The target is a DUF3887 domain-containing protein from Bacillaceae.

Target sequence: MLLLLLSACGGTKVDEETSEKMIQQAEGVVQLLNDQQYEELVETFDSTLKKELTEERLKEIEPILEESGDLEKFEKSSVEEKDGHYIVVLVAKHANDQRIFTVTINKSNQVSGLFVK

Starting binder sequence: SRFRRRLDETLDEIRDDLREQGRDEQADRIVDFRRRILDRQGFEPGEVIFLSGPGDGAALTIRRDPDDPNAVIVEFRPNPDDPEPPIRRRVR

Folding the sequences together gives this model.
Amino acid sequence: MLLLLLSACGGTKVDEETSEKMIQQAEGVVQLLNDQQYEELVETFDSTLKKELTEERLKEIEPILEESGDLEKFEKSSVEEKDGHYIVVLVAKHANDQRIFTVTINKSNQVSGLFVK
Amino acid sequence: SRFRRRLDETLDEIRDDLREQGRDEQADRIVDFRRRILDRQGFEPGEVIFLSGPGDGAALTIRRDPDDPNAVIVEFRPNPDDPEPPIRRRVR
């Protein structure tokens, strides 16, 4: 059918069902980070990220994250796919500020990158 | 930003050094990391990036220098499972 042809891979857009799944996964990752649940957070990482972003390294960024206060809600989100990764951008409202988190997720549903603005 | 430009220059230097050594695959990982994150967003010294490459490839971290709040430490591990030390640069 024509819709199957339009859904052929090669574009950067992600279908609605996959987008919702990736957003929910990324939101969970950010909640673990902000709640300092590092053991659970690290379990979401791919093997390379586990070696580089240890609980000790995560504790180093606590003062940075604490400056904005507690995470209150996610205001906006976007998802795209590039180079074998889903790239999820989350705009989050904190008590004292707004932050932007980018979580990248590989095709095995493991976190492969984390960017904290 | 001026800081983002200096960061880009540092990443270019790492990439070029790797290519001069014949390590083109690892150099290409620098390009991939820039495209995935940095090309989409600006970067300032109070921000943090942790990335892994596709599969069990290279890793890039950019984190605040604990001794200078206006600087970051860039570490690139071409092969995270190898004993070689990371390529480390300080960007101010």

All structures and binding outcomes here are computed predictions, with no affinity measurements behind them.

## Variant 1: V48D, A58G, D81S

Binder V48 packs on target I61 and pairs its backbone with target V116. Binder A58 grazes target T48, and binder D81 forms a salt bridge with target K51. Where V48D, A58G and D81S are made, predicted affinity falls sharply. No reliable complex emerges. A charge beside I61 may be costly, but the three mutations cannot be judged separately.

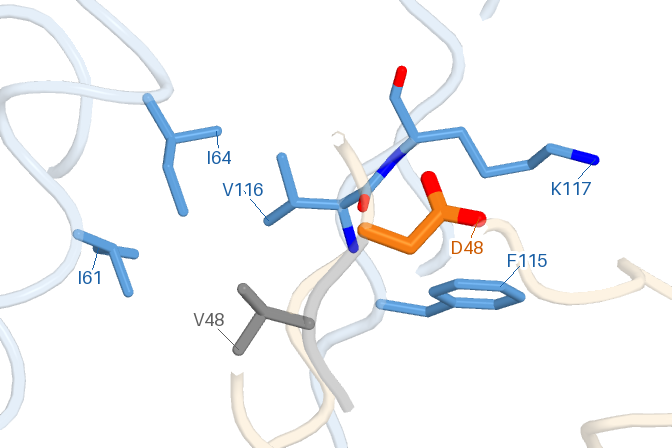
V48D laid onto the parent's pose near target I61 and V116, with the old side chain gray, the new one orange and target residues blue. Dashes in these pictures mark polar contacts in a single prediction; the discussion ignores those that don't recur across predictions.

## Variant 2: R77M

Binder R77 packs against target E52 and forms a salt bridge with it. Following R77M, the target is predicted to be bound about as well as by the parent sequence. Methionine keeps the packing without the charge, so the bridge seems to add little. The mutation is not kept.

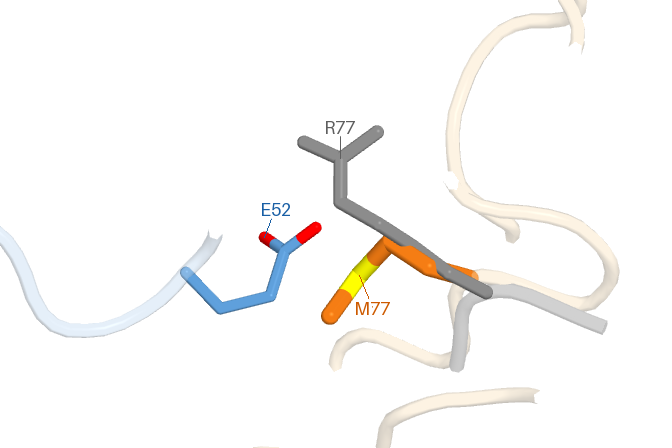
R77M beside target E52.

## Variant 3: Q41F, V48I, F50L

Binder Q41 rests on target F115, and binder V48 on target I61. Binder F50 packs on target L53 and pairs its backbone with target L114. According to the prediction, Q41F, V48I and F50L together make the binder much worse at holding the target. The model finds no convincing placement, so there are no contacts to explain the loss or single out a mutation.

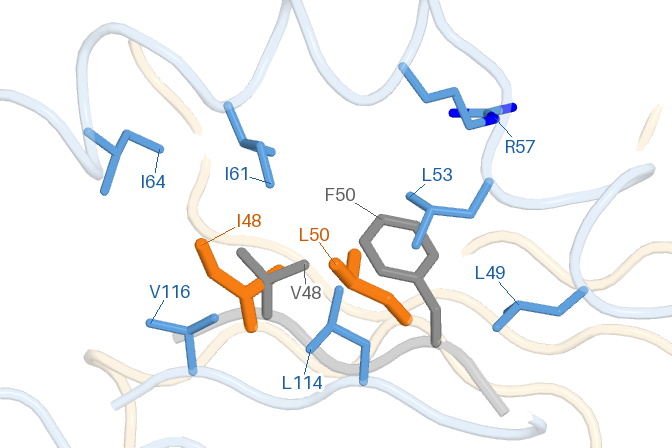
F50L and V48I near target L53, I61, L114 and V116.

## Variant 4: G46Q, F50K, E75M

Binder G46 brushes target I64, binder F50 lies on target L53, and binder E75 forms a salt bridge with target R57. With G46Q, F50K and E75M, modelled affinity drops steeply, and the pose is again uncertain. Lysine on a nonpolar surface is one plausible cause, though losing the bridge or the flexible glycine could also matter.

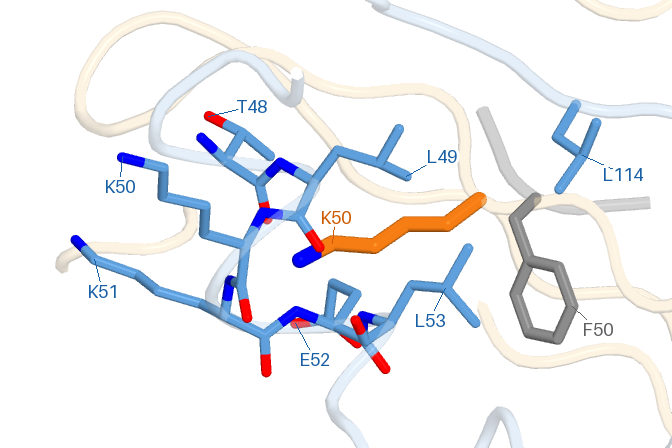
F50K laid onto the parent's pose near target L49, L53 and L114.

## Variant 5: G42V

Binder G42, in a loop, only skims target F115 and K117. Following G42V, the target should be bound about as well as before, by the model's estimate. The backbone of V42 hydrogen-bonds to target K117, but the added side chain finds no steady packing, which may explain the lack of benefit. The parent sequence stays.

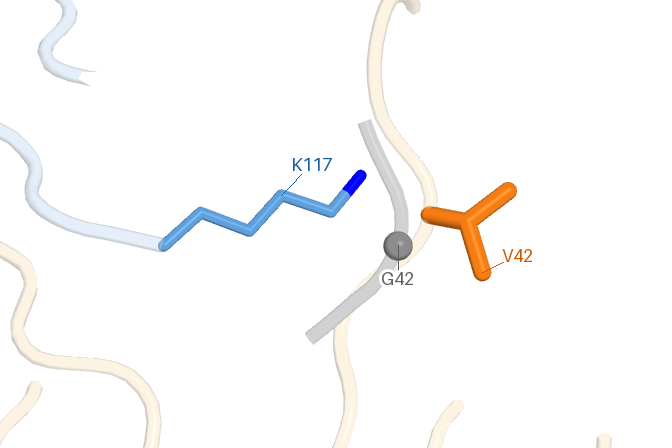
G42V beside target K117.

## Variant 6: S52V

Binder S52, in the first strand, hydrogen-bonds to target D46, packs on target T48 and L49, and pairs with the backbone of target S112. According to the prediction, S52V makes the binder better at holding the target, and this becomes the parent sequence.

The pose shifts. V52 packs on target L49 and L53 and now pairs with target L114, two residues along the strand. Binder V48 gives up target I61 and V116, while binder I49 leaves target F115 for I64 and R99. Valine suits strands and nonpolar surroundings, so it probably favors this new alignment.

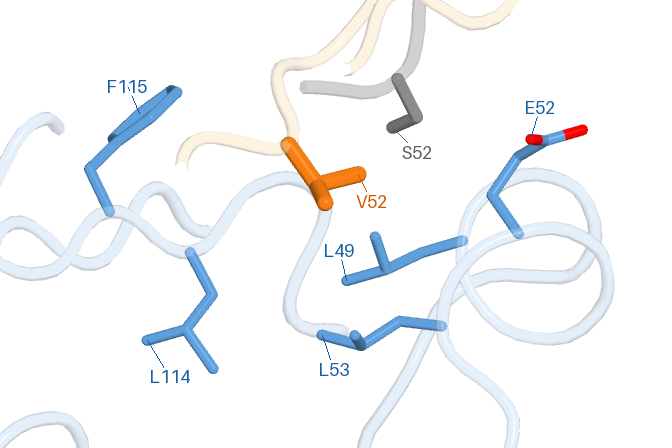
S52V near target L49, L53 and L114, with the old binder laid onto the new pose.

## Variant 7: Q41H, P54A, P80K

In the shifted pose, binder Q41 hydrogen-bonds to target T102, binder P54 packs on target H85 and S112, and binder P80 lies loosely by target T48, K51 and E52. Where Q41H, P54A and P80K are made, predicted affinity climbs, and all three are carried forward.

H41 keeps the hydrogen bond and adds packing on target F115, while K80 reaches target T48. A54 packs on target T48 and L49 and pairs with the S112 backbone. Alanine has the amide hydrogen that proline lacks, so extended strand pairing is a plausible contributor, although no mutation is isolated.

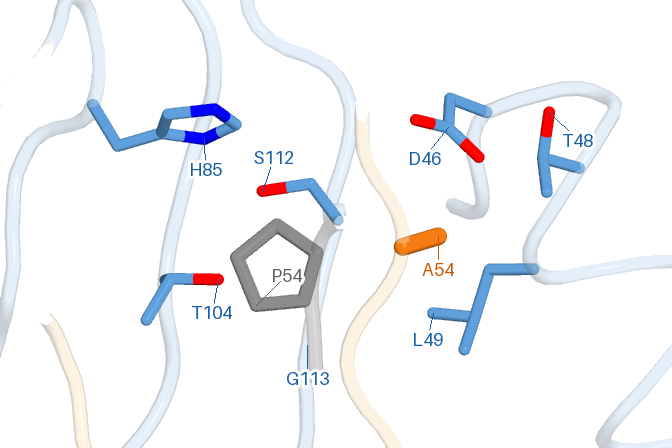
P54A near target T48, L49, H85 and S112.

## Variant 8: D32V, R36E, I37V

In the binder's second helix, D32 sits near the like-charged target D83, R36 packs on target H85 and I87, and I37 packs on target F115. Following D32V, R36E and I37V, the target is expected to be bound less well than by the parent sequence, which stays.

V32 makes no lasting contact, and V37 hardly reaches F115. E36 gains a salt bridge with target K82 but leaves H85 and I87 and brings its own negative charge near D83. The lost packing may outweigh the new bridge.

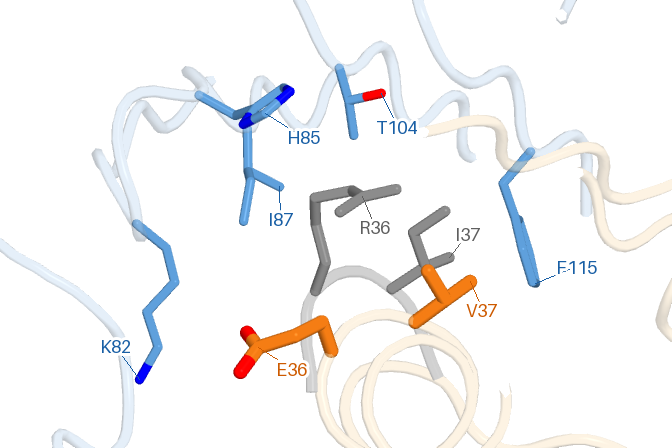
R36E and I37V near target K82, H85, I87 and F115.

## Variant 9: F50L

Binder F50 now packs among target L53, I61, L114 and V116, and pairs with the V116 backbone. The prediction is that F50L makes the binder better at holding the target, so it joins the parent sequence.

L50 keeps I61 and the backbone pairing, and binder I49 also settles on I61. Leucine touches less than phenylalanine but may let the strand seat more comfortably. The same mutation was part of variant 3, with other partners and before the pose shifted, so a group's result need not hold for each member.

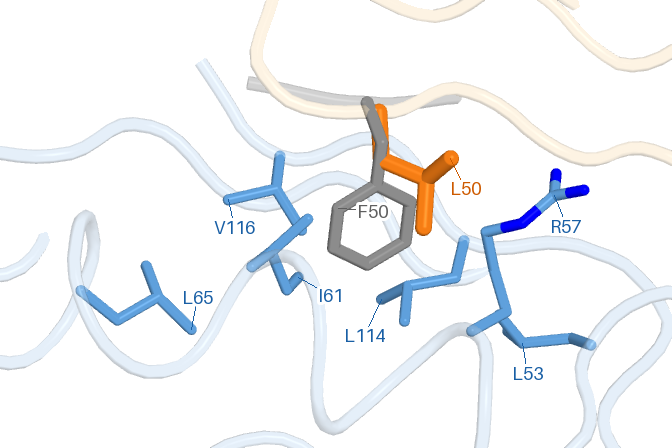
F50L among target L53, I61, L114 and V116.

## Variant 10: E47D, R64I

Binder E47 packs on target K117 and forms a salt bridge with it, while binder R64 grazes target I64. With E47D and R64I, computed affinity slips, and neither is kept. D47 still touches K117 but loses the bridge, and the new isoleucine makes no steady contact. Aspartate's shorter reach may account for part of the decline.

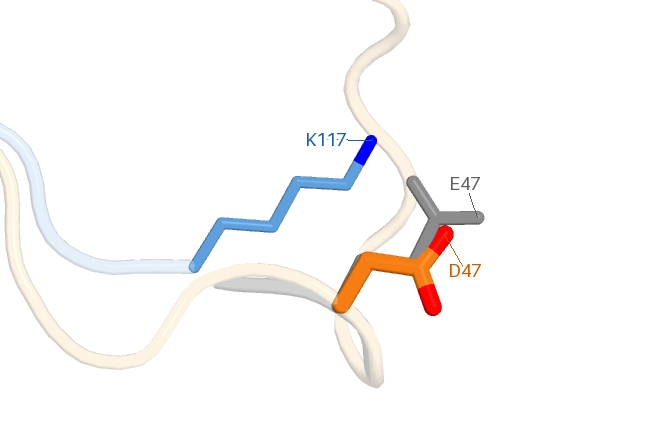
E47D beside target K117.

## Variant 11: L50Y

Binder L50 packs on target I61 and pairs with target V116. Following L50Y, the target is predicted to be bound worse than by the parent sequence, so leucine stays. Y50 keeps those contacts, adds packing on target L53 and hydrogen-bonds to target R57. The extra contacts do not explain the loss, but with phenylalanine also behind leucine, an aromatic ring may be too bulky here.

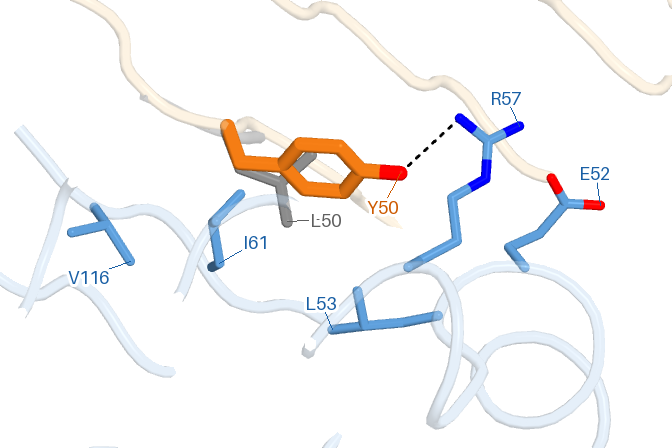
L50Y near target L53, R57, I61 and V116.

## Variant 12: L50T, A58N

Binder L50 again starts on target I61 and V116, and binder A58 only brushes target T48. According to the prediction, L50T and A58N make the binder far worse at holding the target, and both are dropped.

T50 retains leucine's contacts and N58 stays at the margin, but binder I49 loses I61. Threonine may be too small and polar for this patch, though a cost from N58 cannot be excluded.

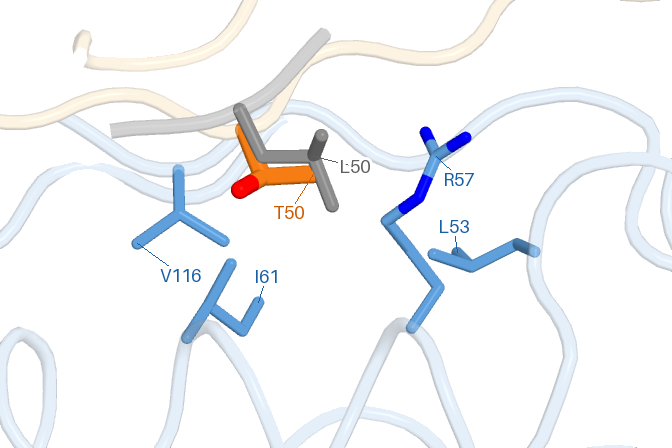
L50T near target I61 and V116.

## Variant 13: E20R, R36A, H41Q

Binder E20 has no steady target contact. Binder R36 packs on target H85 and I87, and binder H41 hydrogen-bonds to target T102 and packs on F115. Where E20R, R36A and H41Q are made, predicted affinity plunges, and the parent sequence stays.

R20 makes no contact either. A36 scarcely reaches I87, Q41 keeps T102 but loses F115, and binder E47 loses its bridge to target K117. As in variant 8, lost packing at position 36 and on F115 is a likely cause, but the two effects are not separated.

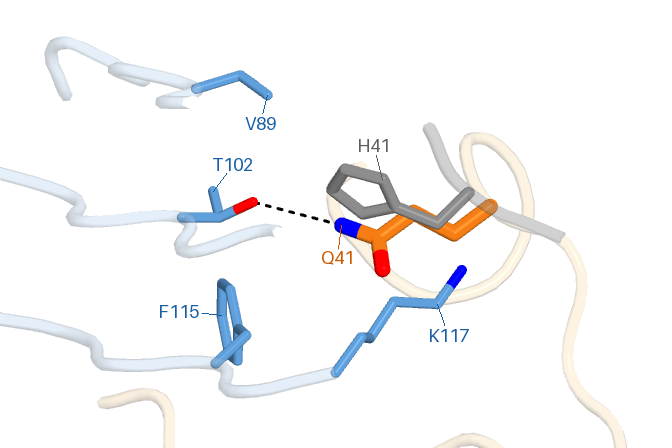
H41Q near target T102 and F115.

## Variant 14: F43P, G53V

Binder F43 makes only glancing contact with target F115, as does binder G53 with target S112 and G113. Following F43P and G53V, the target is expected to be bound better than by the parent sequence, and both are kept.

P43 packs on F115, while V53 still touches the target only lightly. Binder H41 loses its hydrogen bond to target T102, and binder R40 leaves target I87. Proline may stiffen the loop and valine may steady the strand, so the gain could come partly from the binder's own shape.

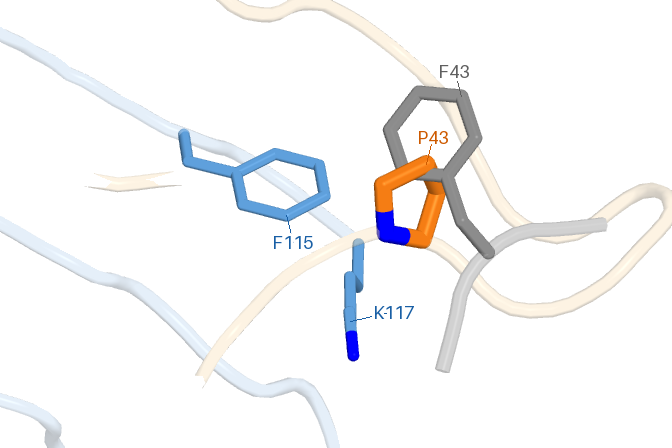
F43P near target F115 and K117.

## Variant 15: T10V, V48I, I49V

Binder T10 makes no steady target contact, and binder V48 packs on target F115. Binder I49 packs on target I61, I64, V116 and K117 and pairs with the V116 backbone. In the prediction, T10V, V48I and I49V make the binder better at holding the target, giving a new parent sequence.

All three positions keep their contact patterns, and binder D39 gains a salt bridge with target K117. That bridge or a subtly closer fit may help, but the contacts do not show which mutation matters.

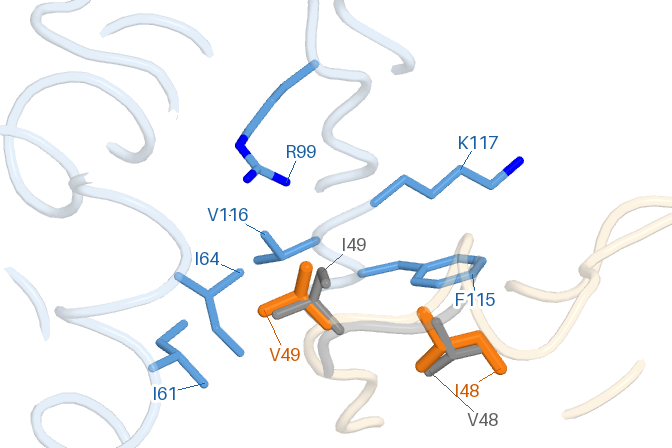
I49V and V48I near target I61, I64, F115 and V116.

## Variant 16: L51A

Binder L51 packs on target F115. Where L51A is made, modelled affinity slips, so leucine stays. A51 still touches F115, but binder I37 loses target T104 and G113, and binder R35 loses its hydrogen bond with target K82. New polar contacts, from binder R40 to target E80 and binder K80 to target S47, do not compensate. Leucine's bulk probably helps position the neighboring helix.

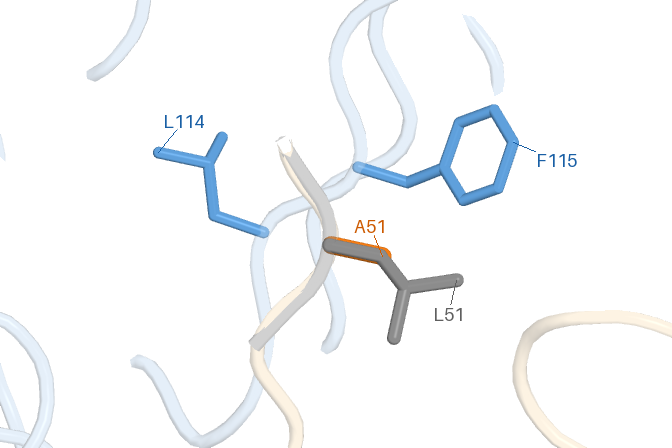
L51A beside target L114 and F115.

## The resulting design

The best design overall is variant 15, predicted to bind far better than the starting binder, with a confidently modelled interface.

Final binder sequence: SRFRRRLDEVLDEIRDDLREQGRDEQADRIVDFRRRILDRHGPEPGEIVLLVVAGDGAALTIRRDPDDPNAVIVEFRPNKDDPEPPIRRRVR

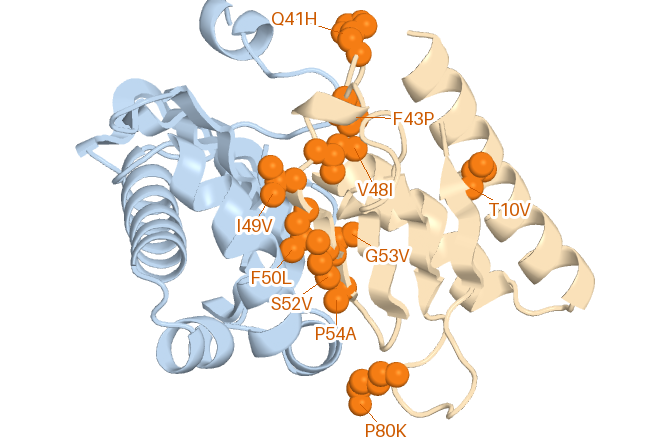
The whole final complex, with the target pale blue, the binder pale orange and side chains that differ from the start as orange spheres.

## What this target wants

The predictions favor a binder strand, positions 49 to 54, paired with the backbone of target S112, L114 and V116. Its side chains should be nonpolar and modest in size: valine at 49 and leucine at 50 against target I61, valine at 52 against target L49 and L53, and alanine at 54 against target T48 and L49.

Target F115 is the other focus, covered by binder I37, P43, I48 and L51. Nearby, the long side chain of binder R36 lies across target H85, I87 and T104. Salt bridges look less consistent: the one from binder R77 is dispensable, while variants that lose the bridge to target K117 fare worse.

The predictions argue against aromatic residues at binder position 50 and against shrinking L51. Less certainly, since these mutations come in groups, they disfavor polar or charged residues at 48 and 50, proline at 54, and shortening R36 or reversing its charge.